# Side-chain choices in a minibinder against L-threonylcarbamoyladenylate synthase

A tryptophan near the amino terminus is the most distinctive residue of this site on bacterial L-threonylcarbamoyladenylate synthase. Its indole ring offers a broad nonpolar face and a hydrogen-bond donor, on a largely helical surface that also holds a phenylalanine and several lysines and arginines. The binder is a helical protein of 92 residues.

Target sequence: MTAHLYYSPLKWKELAELVNQVRLGGVGLFPTDTVYGIGCRANSNDSTMAIYRIKERPVDKTLPLLIGGWEMFDRYCGKIATENRQRLEELWPGALTVVVPASQAARTLSYHCIREGTIAMRMPNHARLRFLIEQLGVPLASTSANLSGKSEALTLEMVSQKLRGAVDWAWSEPIPQKEPLPSTVIDLSRGEVQILREGGIHWNGKKTSEDPCC

Starting binder sequence: DEEELKAIQLFFLEYTMMLIKEGDSLETLVQIVMSFFESDEITSKDEVKDMLKKHGIGDNEEVLDAFEDYDDEDNLEELAEALIEFLKKYLQ

This is the structural model for those sequences.
């Protein structure tokens, strides 16, 4: 099967066609603000299962969600402390993933996206991607577009031939970073905020003595 | 058909407004709008005003005022710029 290819900058008609590909359950490769992703609409078990088969991903690892905006966040996020919600508004869009309680609406999402009543969400700093997700109307289930143990991709050409040959659509846009900066991962689903991975975004707002550029 | 055309127009309008919010240059915005005008065969300010009215973007007086100075004998880039300026004002 030959993936349908789209090249940035996407024209309005191309983005509309891409939204339709995702609505039909297609799995695709796409740029983000960090590294290339592989994903599908988050409310199809068949589509998310295809990601596991394509990537050979362990079934005990869930799929994080990419969201387009705050209405979508609030729809799928259960109760969290007000100060944590306010902190997210200062940091998103950005390379920050948060684990939160799943709301009642999250029951419509693929079971691959939910673990023990929690979901992981990120609002990417990529306007066309957020627009695609908003037009889709549901989160994008997503993980990095690399095979286990391989380097993360910053261009479509860096994504392995195996992955490129297995997807239904692909969106070519070089990510304008010299090397990937790891995303910060925070758990907000418990009574105490827990930093699961330190990245470029600092939840506590403290500066180190020499922060890298970017 | 009419429902498909309406959906295409709405997607175009929302996409253009997203780009405006992101601060895209006037040159980029004009290229996007001109691509849409070509695709949808828009050649007059009346067609642009009809599209805005159909989708409830601005009230009738605002739409009429926004294109008052555009003469259909001018080039379509000027119409595109007028639409962009209208949408910028609408989004404020």
């Amino acid at each position: 099967m030959t993936a349908h290819l789209y090249y940035s900058p996407l024209k309005w008609k191309e983005l509309a066609e891409l939204v339709n590909q995702v609505r039909l359950g297609g799995v695709g490769l796409f740029p983000t603000d960090t590294v290339y992703g592989i994903g599908c609409r988050a409310n199809s078990n068949d589509s998310t299962m295809a990601i596991y088969r394509i990537k050979e991903r362990p079934v005990d690892k869930t799929l994080p969600l990419l969201i387009g905006g705050w209405e979508m966040f609030d729809r799928y996020c259960g109760k969290i402390a007000t100060e944590n919600r306010q902190r997210l508004e200062e940091l998103w869009p950005g390379a920050l993933t948060v684990v939160v309680p799943a709301s009642q609406a999250a029951r419509t999402l693929s079971y691959h996206c939910i673990r023990e009543g929690t979901i992981a969400m990120r609002m990417p700093n990529h306007a066309r991607l957020r627009f695609l997700i908003e037009q889709l109307g549901v989160p994008l289930a997503s993980t990095s577009a690399n095979l286990s143990g391989k380097s993360e991709a910053l261009t479509l050409e860096m994504v392995s031939q195996k992955l490129r040959g297995a997807v239904d659509w692909a969106w070519s846009e070089p990510i304008p970073q010299k090397e990937p900066l790891p995303s910060t991962v925070i758990d907000l689903s418990r009574g105490e905020v827990q930093i699961l991975r330190e990245g470029g975004i600092h939840w506590n707002g403290k500066k180190t003595s020499e922060d890298p550029c970017c | 058909d009419e429902e498909e055309l309406k959906a295409i127009q709405l997607f175009f309008l929302e996409y253009t407004m997203m780009l405006i919010k992101e601060g895209d240059s006037l040159e980029t915005l004009v290229q996007i709008v001109m691509s849409f005008f070509e695709s949808d065969e828009i050649t007059s300010k009346d067609e642009v005003k009809d599209m805005l009215k159909k989708h409830g973007i601005g009230d009738n007086e605002e739409v009429l005022d926004a294109f008052e100075d555009y003469d259909d004998e001018d080039n379509l880039e000027e119409l595109a710029e007028a639409l962009i300026e209208f949408l910028k004002k609408y989004l404020q």

All structures and binding outcomes here are computer predictions, not measurements.

In the starting model, binder residues Ile8, Phe11, Phe12 and Tyr15 of helix 1 and Phe36 of helix 2 gather around target Trp12. Binder Phe11, Glu14, Tyr15 and Met18 lie against target Phe131, and binder Glu22 pairs with target Arg130. Each round applies several mutations to the baseline, meaning the best design so far. Mutations are always in the binder, and target residues are labelled as such.

1. The Glu14→Lys + Tyr15→His + Phe36→Glu + Ser39→Thr variant is assessed first, and it is predicted to bind far less strongly than the baseline. In the baseline, Tyr15 rests against target Trp12, Leu15 and Phe131 and hydrogen-bonds to target Arg128 and the backbone of target Leu10. Histidine lacks that reach, and Glu36 puts a charge where a phenyl ring meets the indole. Either could be costly, but the variant cannot be placed reliably on the target, so its contacts are unknown.

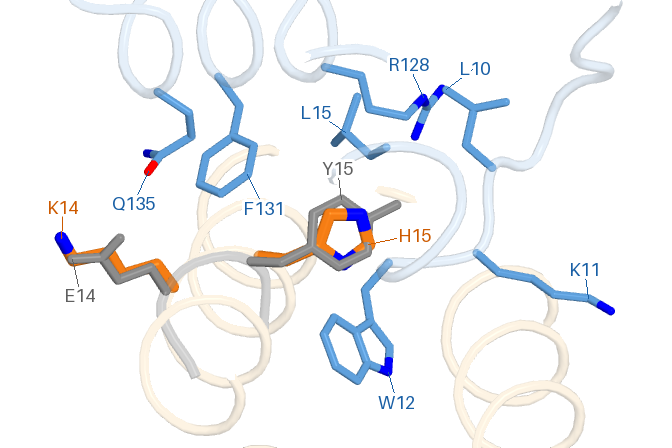
Tyr15→His and Glu14→Lys, with old side chains in gray, new ones in orange, and target residues including Trp12, Arg128 and Phe131 in blue. Here and below, any dashes link polar atoms that lie close in one sampled model; the text goes by what most predictions agree on, which may be fewer bonds.

2. Following Phe11→His + Phe12→Asp + Glu14→Asp + Leu19→Pro, the binder is predicted to bind much more weakly. Phe11 originally spans target Trp12, Leu15, Ala16, Val19, Phe131 and Gln135, while Phe12 leans on target Trp12. No dependable complex emerges for the variant. Polar replacements probably suit this largely nonpolar patch poorly, and proline, which has no backbone NH, may distort helix 1.

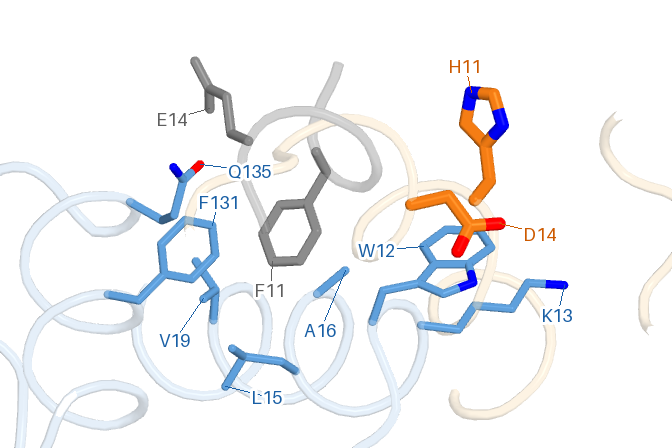
Phe11→His and Glu14→Asp, overlaid on the baseline pose near target Trp12, Leu15, Phe131 and Gln135.

3. With Phe12→Trp + Leu19→Asp + Phe36→Leu, the modelled binder appears to hold the target far less tightly. Both phenylalanines flank target Trp12, and Leu19 only grazes target Arg128. Enlarging one ring while removing the other may spoil the fit around the indole, although the new arrangement is too uncertain to confirm this.

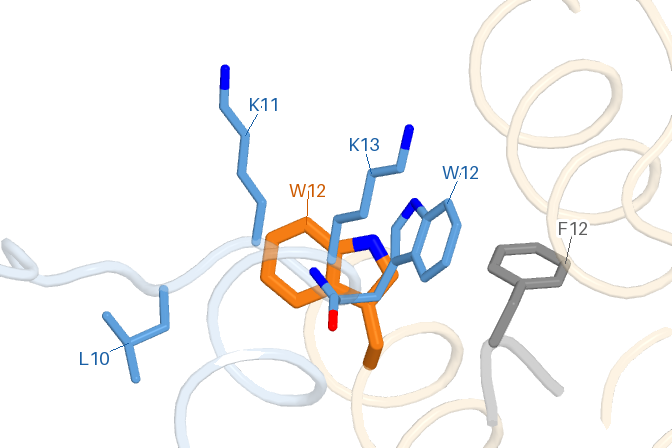
Binder Phe12→Trp, overlaid on the baseline pose beside target Lys11, Trp12 and Lys13.

4. When Glu14→Tyr + Tyr15→Trp + Phe36→Trp is assessed, its computed binding falls far below that of the baseline. Glu14 starts out touching target Phe131 and hydrogen-bonding to target Gln135, while Tyr15 and Phe36 both meet target Trp12. All three replacements are bulkier, and Trp15 lacks the tyrosine hydroxyl. Crowding is a plausible cause, but there is no trustworthy pose to inspect.

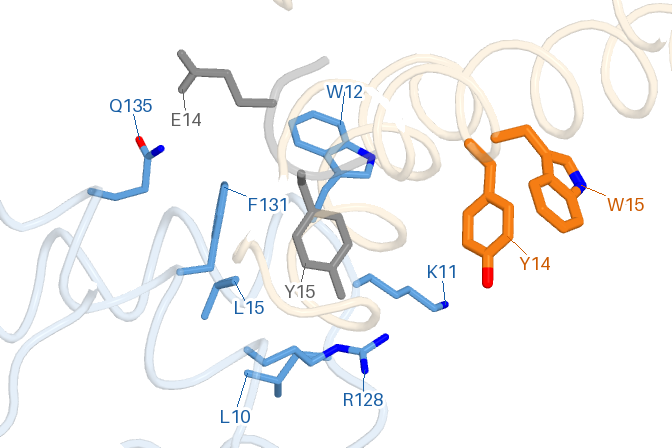
Tyr15→Trp and Glu14→Tyr, overlaid on the baseline pose among target Trp12, Arg128, Phe131 and Gln135.

5. Following Leu19→Val + Glu22→Lys + Phe36→Val, predicted binding is much weaker. Lys22 puts a positive charge in place of the glutamate that forms a salt bridge with target Arg130. Val36 offers target Trp12 less surface than phenylalanine does, and valine is also a poorer helix former than the leucine it replaces at position 19. These explanations remain inferences, since the variant finds no clear position on the target.

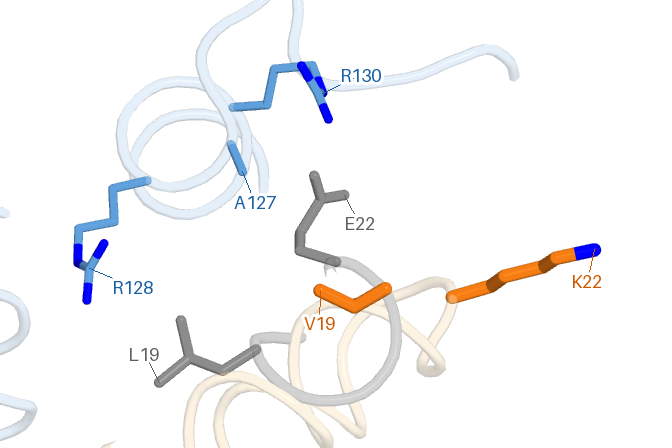
Glu22→Lys and Leu19→Val, overlaid on the baseline pose near target Ala127, Arg128 and Arg130.

6. With Phe11→Met + Met18→Ile + Phe36→Tyr, the binder appears in the prediction to bind less tightly. Met11 keeps much of the old packing but loses target Trp12 and Val19. The shorter, branched Ile18 retains target Phe131 but no longer reaches target Ala127 or Arg128, while Tyr36 still meets the indole. Elsewhere, Leu19 settles against target Arg128 and Tyr15 loses its hydrogen bond to that arginine. The altered fit of helix 1 may account for the decline.

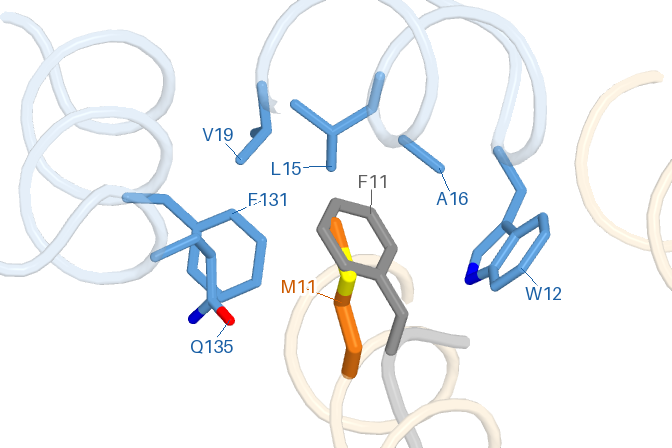
Phe11→Met among target Trp12, Leu15, Ala16, Val19, Phe131 and Gln135.

7. The Glu14→Ile + Met18→Leu + Ser39→Asp variant is expected to bind far less strongly than the baseline. Isoleucine cannot reproduce the hydrogen bond from Glu14 to target Gln135, and leucine may not follow the flexible methionine across target Ala127, Arg128 and Phe131. Ser39, in helix 2, has only glancing contact with target Trp12 and Lys13 to lose. Without a reliable complex, the cause stays open.

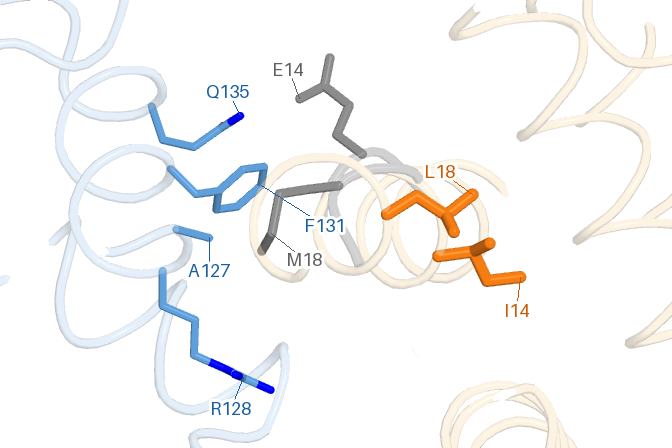
Met18→Leu and Glu14→Ile, overlaid on the baseline pose against target Ala127, Arg128, Phe131 and Gln135.

8. Following Ser39→Glu + Ile42→Ser + Lys53→Arg + Ile57→Tyr, the binder is computed to bind much more weakly. The contacts do not explain this: of the four original residues only Ser39 even brushes the target, and the variant's placement is uncertain. Ile42 and Ile57 lie in loops and Lys53 in helix 3, so an effect on the binder's own fold is possible.

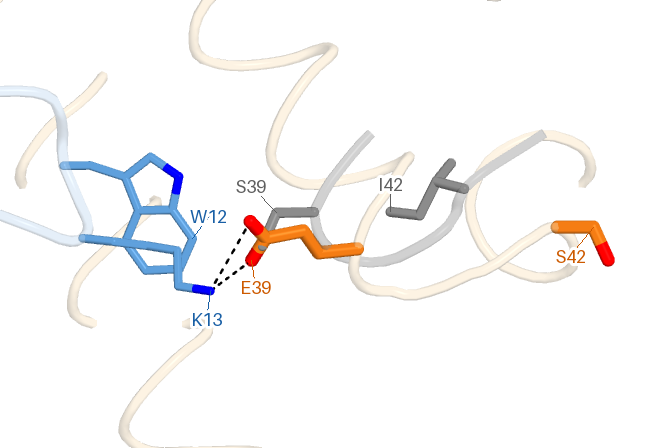
Ser39→Glu and Ile42→Ser, shown with target Trp12 and Lys13.

9. With Glu14→Ser + Glu22→Asp + Ser39→Glu, the modelled binder appears to bind more tightly. Glu39 now lies against target Trp12 and forms a salt bridge with target Lys13, and Leu19 gains contact with target Arg128. Ser14 keeps target Phe131 but gives up the hydrogen bond to target Gln135, while Asp22 keeps target Ala127 but loses the bridge to target Arg130. The reach and charge of Glu39 may outweigh these losses, although round 8 shows that this mutation does not ensure a gain. The variant becomes the baseline.

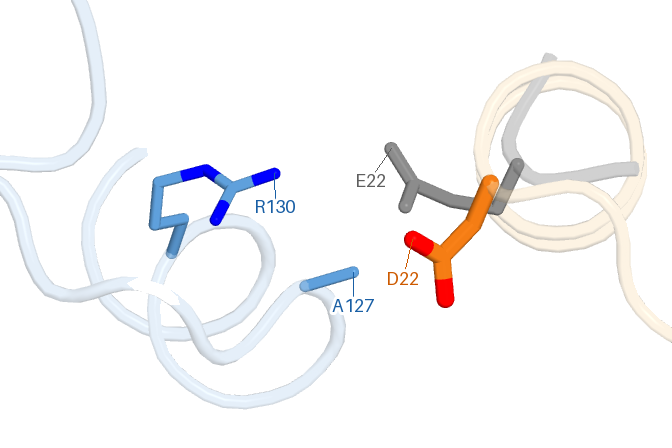
Glu22→Asp beside target Ala127 and Arg130.

10. Assessed against this new baseline, Asp24→Gln + Ile32→Tyr + Ser35→Val + Phe36→Ile is predicted to bind far less strongly. Asp24, in a loop, forms a salt bridge with target Arg128, which neutral Gln24 only skims, and Leu19 loses its packing there too. In helix 2, Tyr32 keeps contact with target Lys11 and adds a hydrogen bond to the backbone of target Leu10, Val35 makes no lasting contact, and Ile36 still meets target Trp12. The added bond apparently cannot offset a looser hold on the arginine and the loss of an aromatic ring.

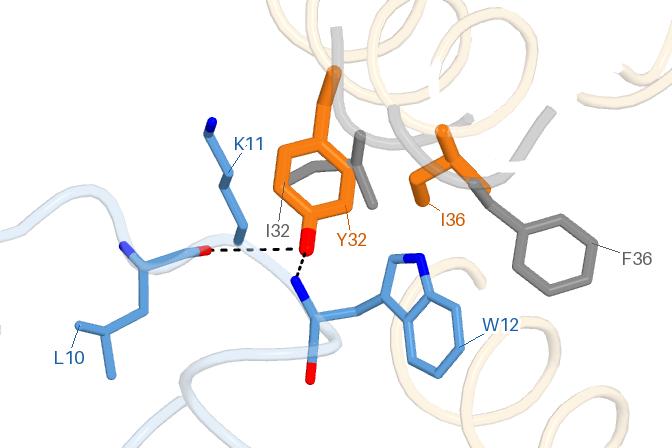
Ile32→Tyr and Phe36→Ile beside target Leu10, Lys11 and Trp12.

11. Following Phe11→Tyr + Ile32→Asp + Ser35→Met, binding is expected to be much weaker. Tyr11 brings a hydroxyl toward the mostly nonpolar patch around target Leu15, Ala16 and Val19. Asp32 removes the hydrocarbon that rests on target Lys11, and Met35 adds bulk where serine scarcely meets target Lys11 and Trp12. Any of these might interfere, and the prediction gives no firm geometry to decide among them.

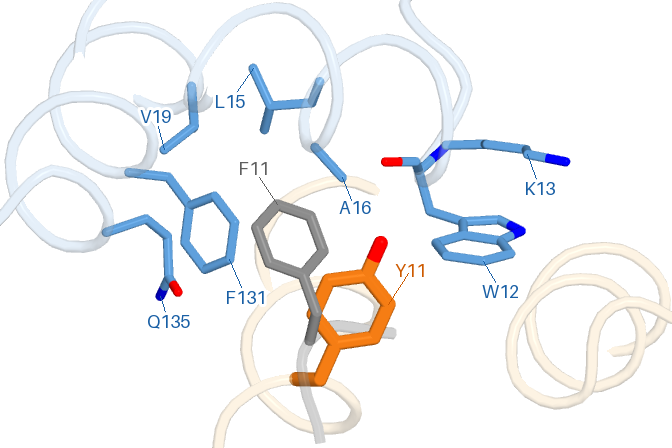
Phe11→Tyr, overlaid on the baseline pose among target Trp12, Leu15, Ala16, Val19 and Phe131.

12. With Phe11→Val + Asp22→Glu + Asp40→Phe + Phe86→Ala, the binder appears in the model to bind far more tightly. Val11 keeps only target Leu15, Ala16 and Phe131, and the restored Glu22 again bridges to target Arg130. Position 40 still just grazes target Trp12, and position 86, in helix 5, has no steady contact before or after. The binder also shifts on the target. Ile8 now touches target Lys13, and Glu4 forms a salt bridge with that lysine while approaching the like charge of target Glu17. Tyr15 lets go of target Leu10 and Leu15, and Met18 of target Arg128. A smaller residue at position 11 may let helix 1 seat differently, but no single mutation can be credited. All four pass into the new baseline.

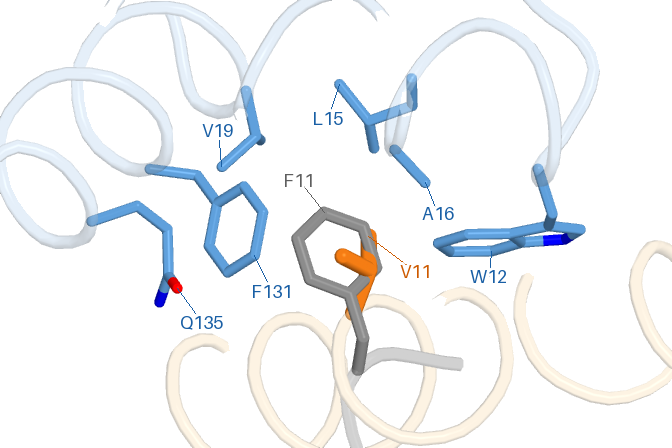
Phe11→Val among target Trp12, Leu15, Ala16, Val19, Phe131 and Gln135.

13. The Ala7→Gln + Ile32→Thr + Asn60→Ser + Asn75→Asp variant is predicted to bind about as strongly as the baseline. Ile32 now rests on target Trp12, and threonine, similarly branched, preserves that contact. Position 7 in helix 1 and loop positions 60 and 75 have no lasting contact in either form, which fits the neutral result. The baseline is retained.

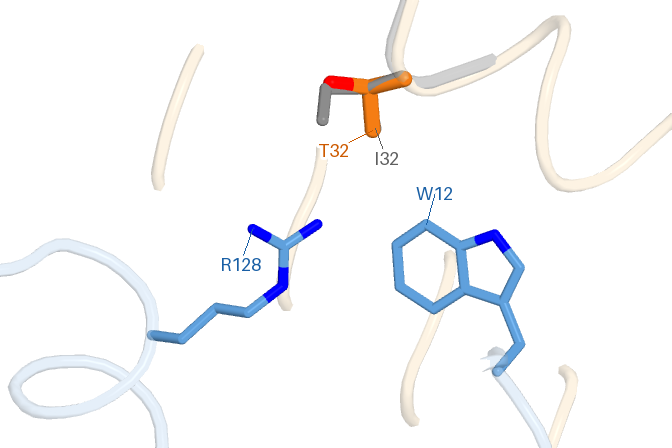
Ile32→Thr, shown with target Trp12 and Arg128.

14. Following Ser14→Trp + Tyr15→Ile + Ser35→Ile, computed binding is much weaker. In the baseline, Tyr15 links target Trp12 with target Ala127, Arg128 and Phe131, and Ser35 hydrogen-bonds to target Trp12. Isoleucine supplies neither the long ring nor a hydroxyl, and Trp14 may crowd target Phe131. The variant yields no credible pose in which to check these ideas.

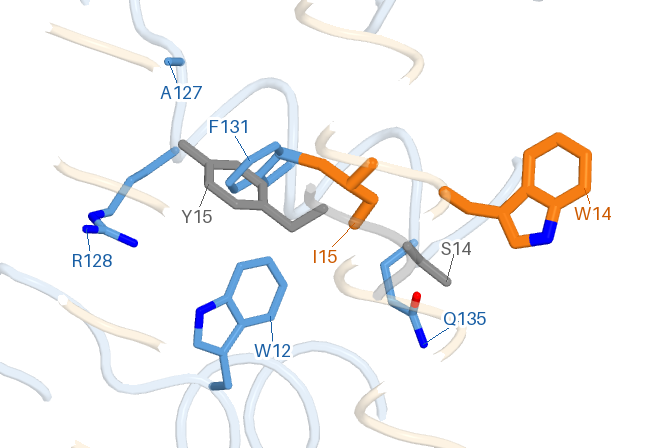
Tyr15→Ile and Ser14→Trp among target Trp12, Ala127, Arg128, Phe131 and Gln135.

15. With Phe12→Leu + Tyr15→Leu + Ser35→Pro, the modelled binder appears to bind far less tightly. Both new leucines still touch target Trp12, and the one at position 15 keeps target Phe131 but loses target Ala127 and Arg128. Pro35 gives up the hydrogen bond to target Trp12 and may bend helix 2. Simply keeping nonpolar contact with the indole seems insufficient.

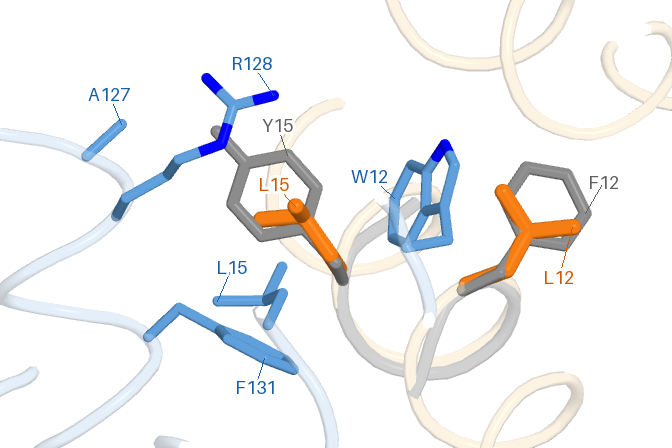
Binder Tyr15→Leu and Phe12→Leu near target Trp12, Leu15, Ala127, Arg128 and Phe131.

16. When Ser14→Asp + Met17→Leu + Glu22→Asp + Leu76→Tyr is assessed, it is predicted to bind far less strongly than the baseline. Asp14 still touches target Phe131, Asp22 trades the bridge to target Arg130 for contact with target Ala127, and positions 17 and 76 remain off the interface. The pose shifts: Val11 reaches target Gln135 and Tyr15 regains target Leu10 and Leu15, but Glu4 and Ile8 leave target Lys13. The lost salt bridges may matter more than the relief of moving Glu4 away from target Glu17. Asp22 is also part of the gain in round 9, so it cannot simply be blamed.

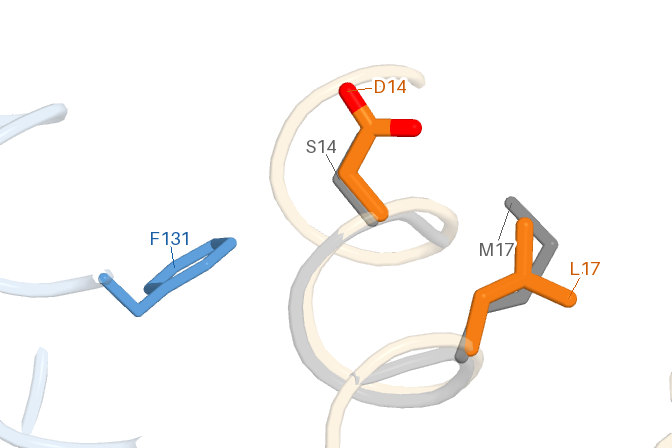
Ser14→Asp and Met17→Leu near target Phe131, with the old binder overlaid on the new pose.

17. Following Glu4→Trp + Val11→Tyr + Met18→Trp + Ser35→Gln, the binder is expected to bind much more weakly. Yet new contacts abound. Tyr11 and Trp18 hydrogen-bond to the target backbone at Ala16 and Ala127 respectively, and Gln35 bonds to target Trp12, Lys13 and Glu14. Against this, Trp4 loses the salt bridge to target Lys13, Ile8 leaves that lysine, and Glu39 leaves target Lys11. The contacts do not fully explain so large a decline, though the bulkier side chains may keep the helices from seating closely.

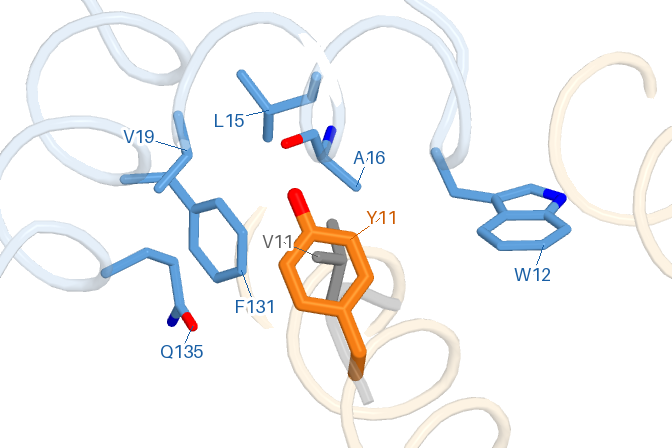
Val11→Tyr among target Trp12, Leu15, Ala16, Val19, Phe131 and Gln135.

The best design overall is that of round 12, predicted to bind far more strongly than the start through a confidently modelled interface. It carries Phe11→Val + Glu14→Ser + Ser39→Glu + Asp40→Phe + Phe86→Ala, with position 22 back at glutamate.

Final binder sequence: DEEELKAIQLVFLSYTMMLIKEGDSLETLVQIVMSFFEEFEITSKDEVKDMLKKHGIGDNEEVLDAFEDYDDEDNLEELAEALIEALKKYLQ

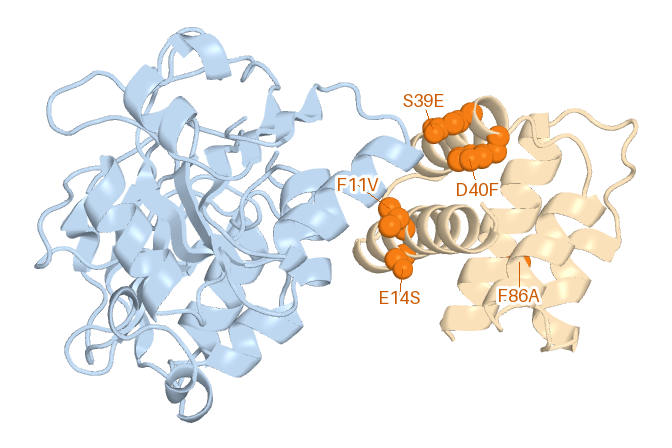
The final complex, with the target in pale blue, the binder in pale orange, and side chains that differ from the start as orange spheres.

The predictions favor a binder that encloses target Trp12 with aromatic Phe12, Tyr15 and Phe36, supported by Ile8, isoleucine or threonine at position 32, and a hydrogen bond from the small Ser35. Tyr15 extends to target Phe131, where compact Val11 and Ser14 and flexible Met18 complete the packing. Glutamates suit the basic rim: Glu4 pairs with target Lys13, Glu22 pairs with target Arg130, and Glu39 hydrogen-bonds to the target backbone at Trp12 and Lys13.

The predictions disfavor variants that replace binder Phe12, Tyr15, Met18, Ser35 or Phe36, put tyrosine at position 11 or a large ring at 14, reverse the charge at 22, or introduce proline into either contacting helix. Because every round combines mutations, these preferences apply most firmly to the side chains as a set.